# Shaping an antibody interface with Protein yippee-like

The target was Protein yippee-like from Bilateria, and the sequence used may represent one domain of it. Its binding site combined a largely polar stretch running from a loop into a strand, an exposed hydrophobic loop and a short helix.

Target sequence: DYSWDYGRAPPCLMTRSKTFQAYLPSCHRTYSCIHCRAHLANHDELISKSFQGSQGRAYLFNSVVNVGCGPAEERVLLTGLHAVADIYCENCKTTLGWKYEHAFESSQKYKEGKYIIELAHMIKDNGWD

The binder was an antibody Fv, made of a heavy (VH) and a light (VL) variable domain.

Starting design: VH: QVQLVQSGAEVKKPGSSVKVSCKASGYTDWDFFISWVRQAPGQGLEYLGIIDPFIGPVNYNEKFKGRVTITADKSTSTAYMELSSLRSEDTAVYYCARAGYSDGFPEYVMDVWGQGTMVTVSS VL: DVVMTQSPLSLPVTLGQPASISCRSSQSLLTSRGIHGLYWFQQRPGQSPRRLIYKASNRASGVPDRFSGSGSGTDFTLKISRVEAEDVGVYYCMQSFNLPWTFGQGTKLEIK

This is the structural model for those sequences.
Amino acid sequence: DYSWDYGRAPPCLMTRSKTFQAYLPSCHRTYSCIHCRAHLANHDELISKSFQGSQGRAYLFNSVVNVGCGPAEERVLLTGLHAVADIYCENCKTTLGWKYEHAFESSQKYKEGKYIIELAHMIKDNGWD
Amino acid sequence: QVQLVQSGAEVKKPGSSVKVSCKASGYTDWDFFISWVRQAPGQGLEYLGIIDPFIGPVNYNEKFKGRVTITADKSTSTAYMELSSLRSEDTAVYYCARAGYSDGFPEYVMDVWGQGTMVTVSS
Amino acid sequence: DVVMTQSPLSLPVTLGQPASISCRSSQSLLTSRGIHGLYWFQQRPGQSPRRLIYKASNRASGVPDRFSGSGSGTDFTLKISRVEAEDVGVYYCMQSFNLPWTFGQGTKLEIK
Repeated sequence: DYSWDYGRAPPCLMTRSKTFQAYLPSCHRTYSCIHCRAHLANHDELISKSFQGSQGRAYLFNSVVNVGCGPAEERVLLTGLHAVADIYCENCKTTLGWKYEHAFESSQKYKEGKYIIELAHMIKDNGWD
Repeated sequence: QVQLVQSGAEVKKPGSSVKVSCKASGYTDWDFFISWVRQAPGQGLEYLGIIDPFIGPVNYNEKFKGRVTITADKSTSTAYMELSSLRSEDTAVYYCARAGYSDGFPEYVMDVWGQGTMVTVSS
Repeated sequence: DVVMTQSPLSLPVTLGQPASISCRSSQSLLTSRGIHGLYWFQQRPGQSPRRLIYKASNRASGVPDRFSGSGSGTDFTLKISRVEAEDVGVYYCMQSFNLPWTFGQGTKLEIK
């Protein structure tokens, strides 16, 4: 019902003290950090539910908010060599998953710049029934 | 339990194409990949490609580049493999299998297989 | 492509005796997270393949404990501690380390 900068700026109607850097509009289906409830991603940014991490199921997102990245490191994954960076909740520092920085196999390049968040680290928040 | 049920046997002429279906059931959300593998009579197993139902085809075996098309329809929980420009060497049983390629979740790597679809290419 | 080489290709075994199947890959199958992308499948006559072993050494659900997998890097082994009549079939190793996924040639296990 109102236009927000999704993950780039505080919502325009916020009157409470800010507890983390960015808020997603409450009318959108939102995933939040399970530990601190910081907003992480809009469901509309979900690319795939078919990924897996070390702690179980993981979702691939086009973009996220309130997420920090560690250093990129080359790792040999099940689908070959990638440069990945571990990611964490910027608010509470809990580990969330990883970001694909580079994929050396051409068939894997669709993942570049995208974020994996493991389901164990997030909860459905606003906008869900 | 996840089940994969494939379409029935096909007899085809050289130069034509075949489309094999693989219907997935036994889950609430389709959250896994489907891989395709074939086996010529008396021969071993050969990977064809893999699809994510959310993104589309992730990879094709270069050996079949240009002849294999893999698709998925989430609304019907069905994956498809189409092989064009058929040759007698394409006579094989074609399998679909559940796939995943996460480094932390091995349960999904070809843990469920379809029953197979015999495709016979003869003039 | 990663080449998977099995030996032996034919394995006659006396009932009740052990069997061992070797699989060698043309490159290491070890991921940076310590997981081997190596799997074993059984195909009984007239049936679809069935996964026996995942991540080199873990038995799949419903697989008897007489089956075990071992190895690391490029060298892997499937062992059957006591062969039973229902173990007849063809055994395949497969790597999921790189695309395209590739299988060994198969080992046909028969009761002599």

All structures and binding effects described here were predicted by a model, so experiments might show something different. Numbering is sequential along each chain and follows no antibody convention. Binder residues are marked VH or VL, and unmarked residues belong to the target.

In the starting design, VH Asp29 and VH Asp31 formed salt bridges with Lys49 and Arg57, respectively, while VH Asp52 hydrogen-bonded to Ser48 and Ser50. CDR-H3 lay against Gln52 and Thr79, and VL covered Val76 and Leu78. Each variant was compared with the parent sequence, meaning the best design up to that point.

## The polar stretch and the hydrophobic loop

The variant VH Phe54→Val/Phe105→Glu scored below the parent sequence. VH Phe54 had rested against Ser48 and Lys49, whereas VH Phe105 had only grazed Gln52 and Gly53. The variant could not be placed reliably on the target. Loss of aromatic surface may have mattered, but the two edits could not be judged separately.

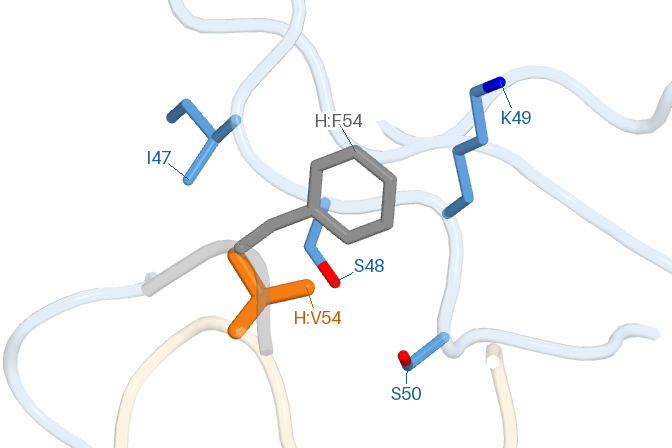
VH Phe54→Val beside Ile47, Ser48, Lys49 and Ser50, with the old side chain in gray, the new one in orange and target residues in blue. Dashes in these pictures mark polar contacts in a single prediction; the text goes by what most predictions agree on, which may be fewer bonds.

With VL Ser96→Gly, the design scored about level with the parent sequence, which was retained. Both residues made only marginal contact with Leu78, suggesting that the serine side chain contributed little.

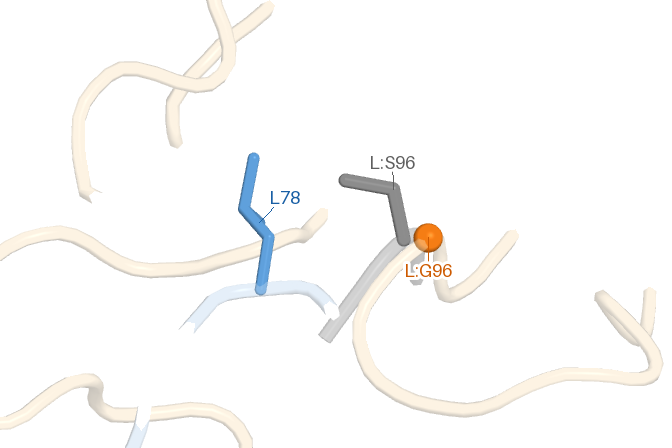
VL Ser96→Gly near target Leu78.

VH Phe105→His was expected to bind about as well as the parent sequence and was not adopted. Histidine settled against Gln52, which phenylalanine had merely brushed. A polar ring is a plausible neighbor for a glutamine, yet the closer contact brought no evident advantage.

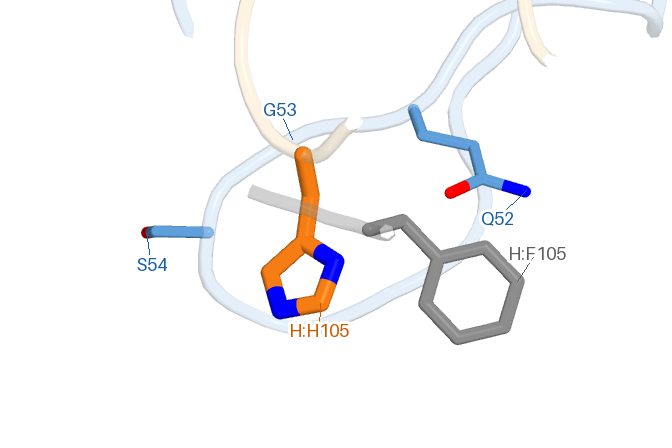
VH Phe105→His with target Gln52, Gly53 and Ser54.

Combining VH Gly104→Pro/VL Thr31→Met gave what was expected to be a weaker binder. The glycine had lightly touched Gly53, and the threonine had lain against Leu78. No dependable pose emerged for the variant. Proline could have restricted a flexible turn, or the longer methionine could have crowded the hydrophobic loop.

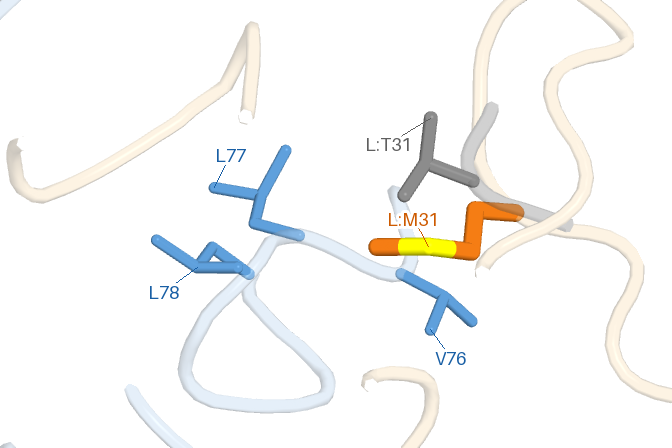
VL Thr31→Met beside target Val76, Leu77 and Leu78.

The single edit VH Ser102→Pro scored below the parent sequence. Serine had contacted Gln52 and hydrogen-bonded to its backbone, whereas the variant's placement was uncertain. Proline has neither a hydroxyl nor a backbone NH, which probably made it a poor partner for the exposed backbone of this strand.

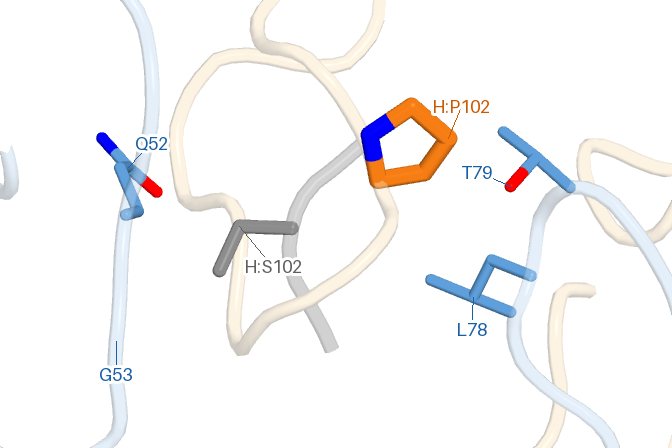
VH Ser102→Pro among target Gln52, Gly53, Leu78 and Thr79.

VH Asp31→Ser/VH Phe54→Val/VL Phe97→Ile was expected to be a weaker binder than the parent sequence. These edits removed the charge that paired with Arg57, the ring against Ser48 and Lys49, and the ring against Val76. With three contacts altered and no trustworthy model of the complex, the cost could not be assigned to any one edit.

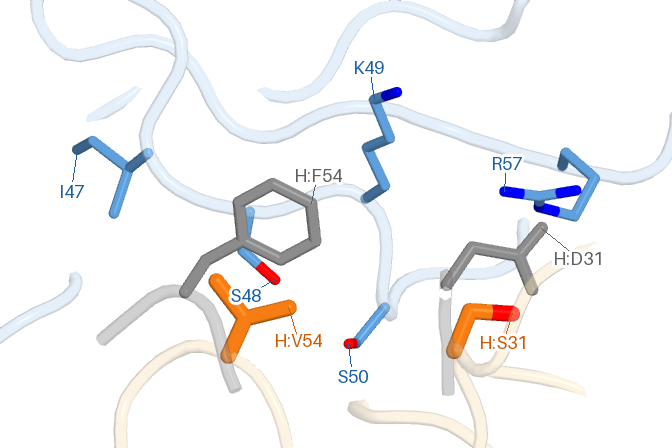
VH Asp31→Ser/Phe54→Val with target Ser48, Lys49, Ser50 and Arg57.

## CDR-H3 and its neighbors

The pair VH Val58→Glu/Tyr101→Trp scored below the parent sequence. VH Val58 had leaned on Tyr110 in the helix, and VH Tyr101 on Thr79. The new contacts could not be established. A carboxylate may have suited the aromatic neighbor less well than valine did, or tryptophan may have been too bulky.

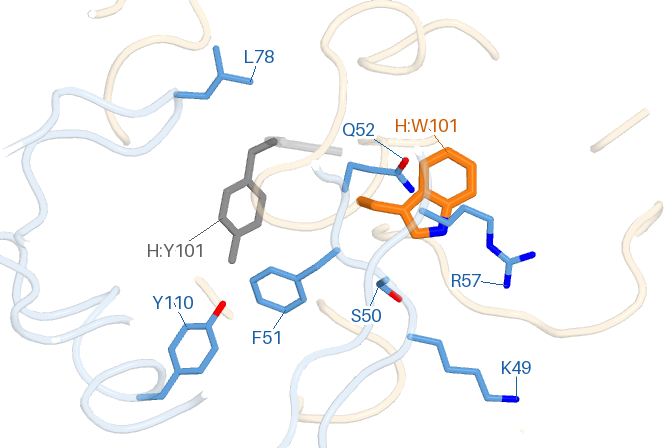
VH Tyr101→Trp, laid onto the parent sequence's pose, near target Ser50, Phe51, Gln52 and Arg57.

VH Asp103→Pro scored far below the parent sequence. The aspartate had made only glancing contacts with Gln52, Leu77 and Leu78, and the variant had no well-defined pose, so contacts did not explain the size of the drop. Proline may have distorted CDR-H3, since a residue can shape a loop while hardly touching the target.

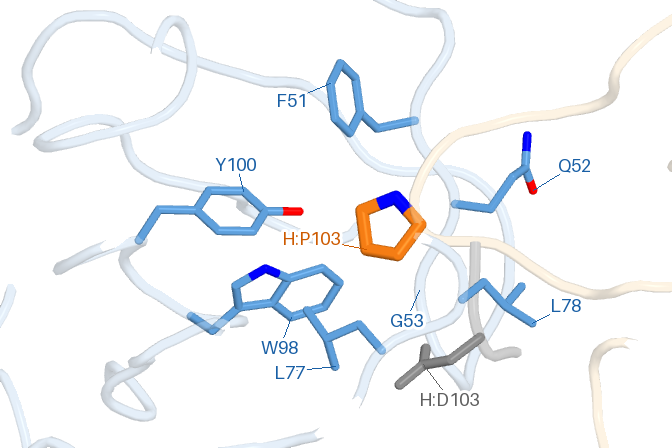
VH Asp103→Pro, laid onto the parent sequence's pose, near target Gln52, Leu77, Leu78 and Tyr100.

VH Phe33→Pro/Tyr101→Phe scored far above the parent sequence and took its place. VH Pro33 preserved the contact with Ser50, while the ring at VH position 101 moved from Thr79 to Ser50, Gln52 and Arg57. The backbones of VH Asp31 and VH Ser102 gained hydrogen bonds to Ser50, and VH Ser102 also reached Phe51. Reduced bulk may have let the loops sit closer to the polar stretch, although neither edit was tested alone.

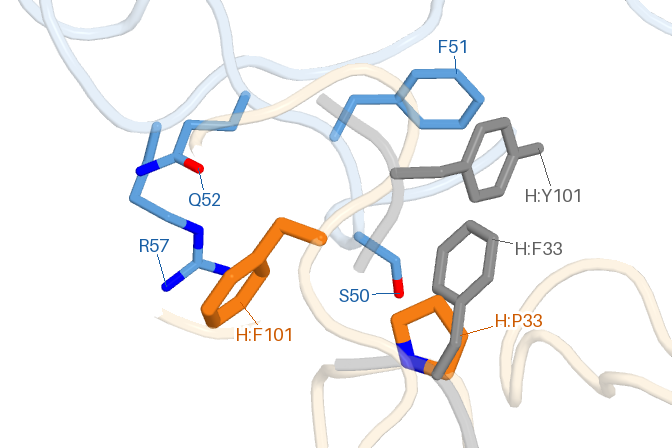
VH Phe33→Pro/Tyr101→Phe, with the old binder laid onto the new pose, beside target Ser50, Phe51, Gln52 and Arg57.

On this background, VH Pro106→Leu was expected to give a weaker binder. Leucine engaged Leu78 more fully than proline had, but VH Asn59 lost its hydrogen bond and packing with Ser107, and VH Phe101 exchanged contact with Ser50 for Phe51. The local hydrophobic gain was perhaps outweighed by shifts elsewhere once proline no longer constrained the loop.

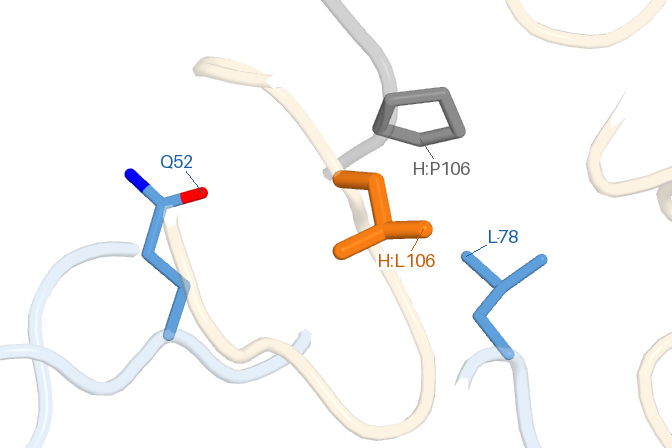
VH Pro106→Leu near target Gln52 and Leu78.

The variant VH Pro33→Gln/VH Gly104→Thr/VL Asn98→Leu scored far below the parent sequence. The glutamine still met Ser50, the threonine touched Gly53 and hydrogen-bonded to the Gln52 backbone, and the leucine remained peripheral. VH Asp31 gained packing against Lys49 and Arg57, but VH Asn59 again let go of Ser107, and VH Phe101 traded Ser50 for Thr79. This mixture of gains and losses did not clearly account for so large a decline.

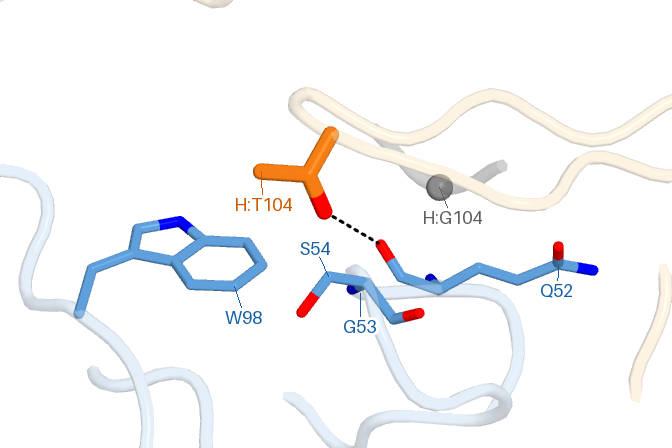
VH Gly104→Thr, with the old binder laid onto the new pose, near target Gln52, Gly53, Ser54 and Trp98.

VH Ser102→Phe was expected to be a stronger binder and became the parent sequence. The backbone hydrogen bonds with Ser50 and Gln52 persisted, and packing now covered Ser50 as well as Phe51. Nearby, VH Asp103 came against Thr79 and hydrogen-bonded to its backbone. The ring apparently added useful surface while preserving the backbone pairing, enough to offset the loss of VH Asn59 packing with Ser107 and of a VH Phe105 backbone bond to Gln52.

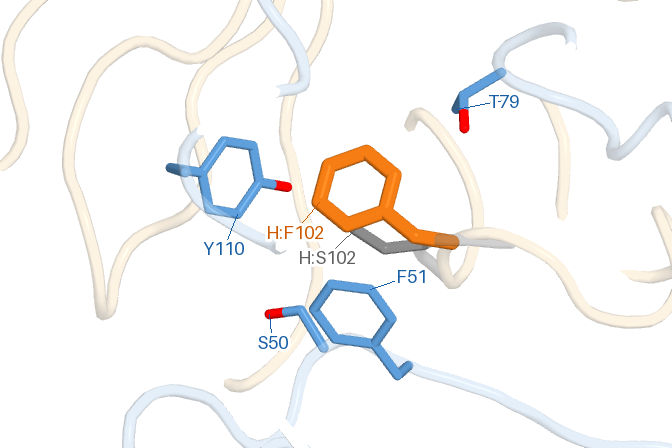
VH Ser102→Phe among target Ser50, Phe51, Thr79 and Tyr110.

## Contacts around target Ser50, Arg57 and Leu78

With VH Asp52→Ser/Pro53→Gln/Pro106→Met, the design was expected to be a much weaker binder. VH Asp52 had hydrogen-bonded to Ser48 and Ser50, VH Pro53 had skimmed Ser50, and VH Pro106 had pressed against Leu78. The variant's binding arrangement was unresolved. Removing a carboxylate and two prolines could have cost both hydrogen bonds and loop rigidity.

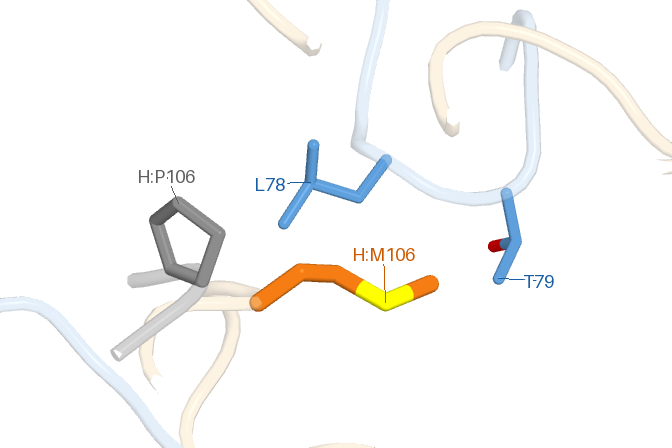
VH Pro106→Met, laid onto the parent sequence's pose, beside target Leu78 and Thr79.

VH Ala99→Leu/VH Phe101→Tyr/VL Phe97→Val scored above the parent sequence, and all three edits were carried forward. The restored tyrosine kept the ring's contacts with Ser50, Phe51 and Arg57, added Gln52, and hydrogen-bonded to Arg57. VH Leu99 just reached Leu78, and VL Val97 maintained the contact with Val76. Among other shifts, VH Asn59 regained packing with Ser107, while VL Ser32 lost a backbone bond with Val76. A tyrosine hydroxyl is a reasonable partner for arginine, but the gain could be credited only to the combination.

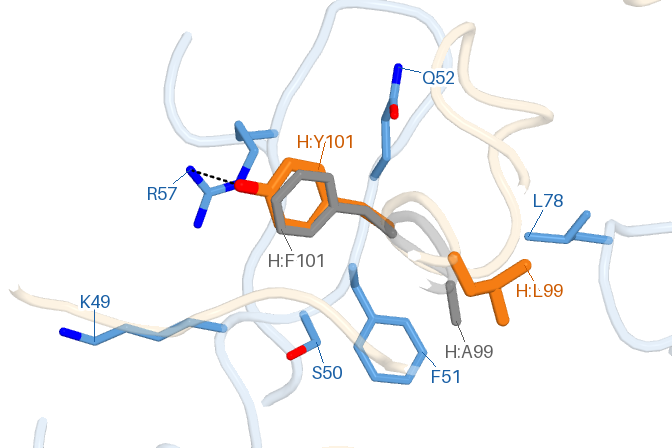
VH Ala99→Leu/Phe101→Tyr with target Ser50, Phe51, Gln52, Arg57 and Leu78.

VL Trp101→Val scored about the same as the parent sequence, so tryptophan stayed. Valine gave up both the packing against Leu78 and the hydrogen bond to its backbone. VH Tyr101 also lost its bond to Arg57, while VH Phe105 shifted from Leu77 and Leu78 toward Gln52 and Ser54, and VH Asp103 gained packing with Thr79. The new contacts may have compensated for those lost.

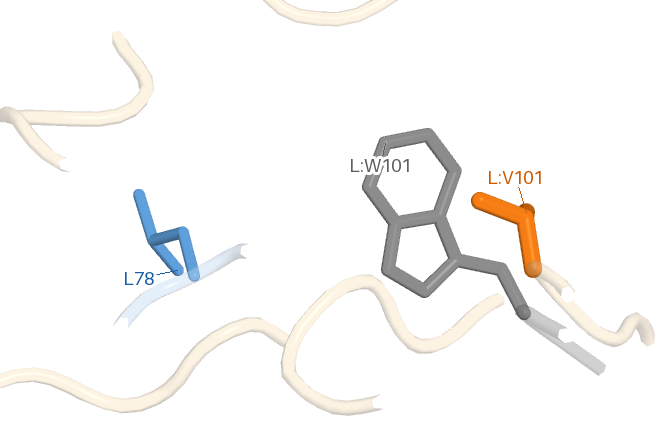
VL Trp101→Val beside target Leu78.

The variant VH Tyr101→Arg/Val109→Ile scored far below the parent sequence. Arginine kept the same neighbors and hydrogen-bonded to Gln52, but it brought a positive charge close to Arg57. Isoleucine met Leu78 as valine had, although VH Phe105 lost contact with Leu77 and Leu78. Charge repulsion was a plausible cause, though an effect of the larger isoleucine could not be excluded.

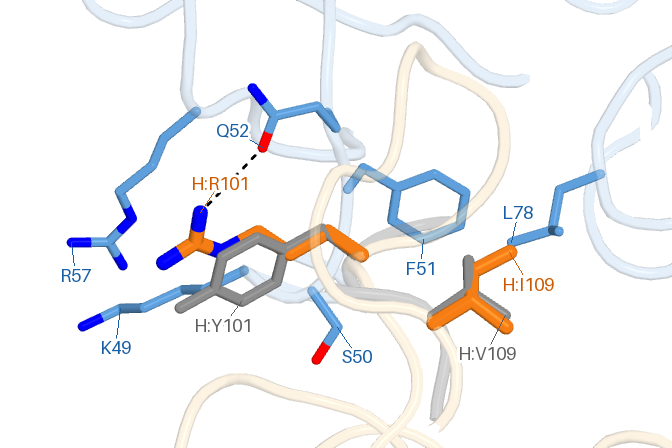
VH Tyr101→Arg/Val109→Ile with target Ser50, Phe51, Gln52, Arg57 and Leu78.

## The interface as a whole

The best design differed from the start by VH Phe33→Pro/VH Ala99→Leu/VH Ser102→Phe/VL Phe97→Val, with VH position 101 having returned to tyrosine. It scored far above the starting design, and its interface was predicted with confidence.

Final design: VH: QVQLVQSGAEVKKPGSSVKVSCKASGYTDWDFPISWVRQAPGQGLEYLGIIDPFIGPVNYNEKFKGRVTITADKSTSTAYMELSSLRSEDTAVYYCARLGYFDGFPEYVMDVWGQGTMVTVSS VL: DVVMTQSPLSLPVTLGQPASISCRSSQSLLTSRGIHGLYWFQQRPGQSPRRLIYKASNRASGVPDRFSGSGSGTDFTLKISRVEAEDVGVYYCMQSVNLPWTFGQGTKLEIK

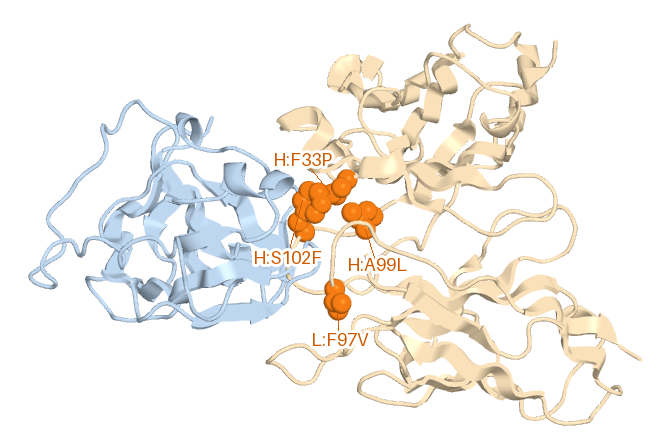
The whole final complex, with the target in pale blue, the binder in pale orange and side chains that differ from the start as orange spheres.

The predictions favored a binder that paired its CDR-H3 backbone with Ser50 and Gln52 and covered that stretch with aromatic rings: tyrosine or phenylalanine at VH position 101 and phenylalanine at VH position 102, accompanied by a compact VH Pro33. Acidic residues met the polar and basic groups, with VH Asp31 at Arg57, VH Asp52 at Ser48 and Ser50, and VH Asp103 at target Thr79, Tyr100 and Lys111.

Around this center, the favored design used mostly nonpolar side chains. VH Phe105, VH Pro106, VH Val109 and VL Val97 covered the patch from Val76 to Leu78. VH Phe54 lay over Ser48 and Lys49, VH Ile55 and VH Val58 met Tyr110, and VH Asn59 added a hydrogen bond to Ser107. VH position 105 and VL positions 96 and 101 each tolerated a substitution.

The predictions disfavored proline at VH positions 102 and 103, and leucine in place of VH Pro106. Less directly, because the edits came in combination, they argued against a positive charge beside Arg57, a smaller residue in place of VH Phe54, and removal of the aspartates facing the polar stretch.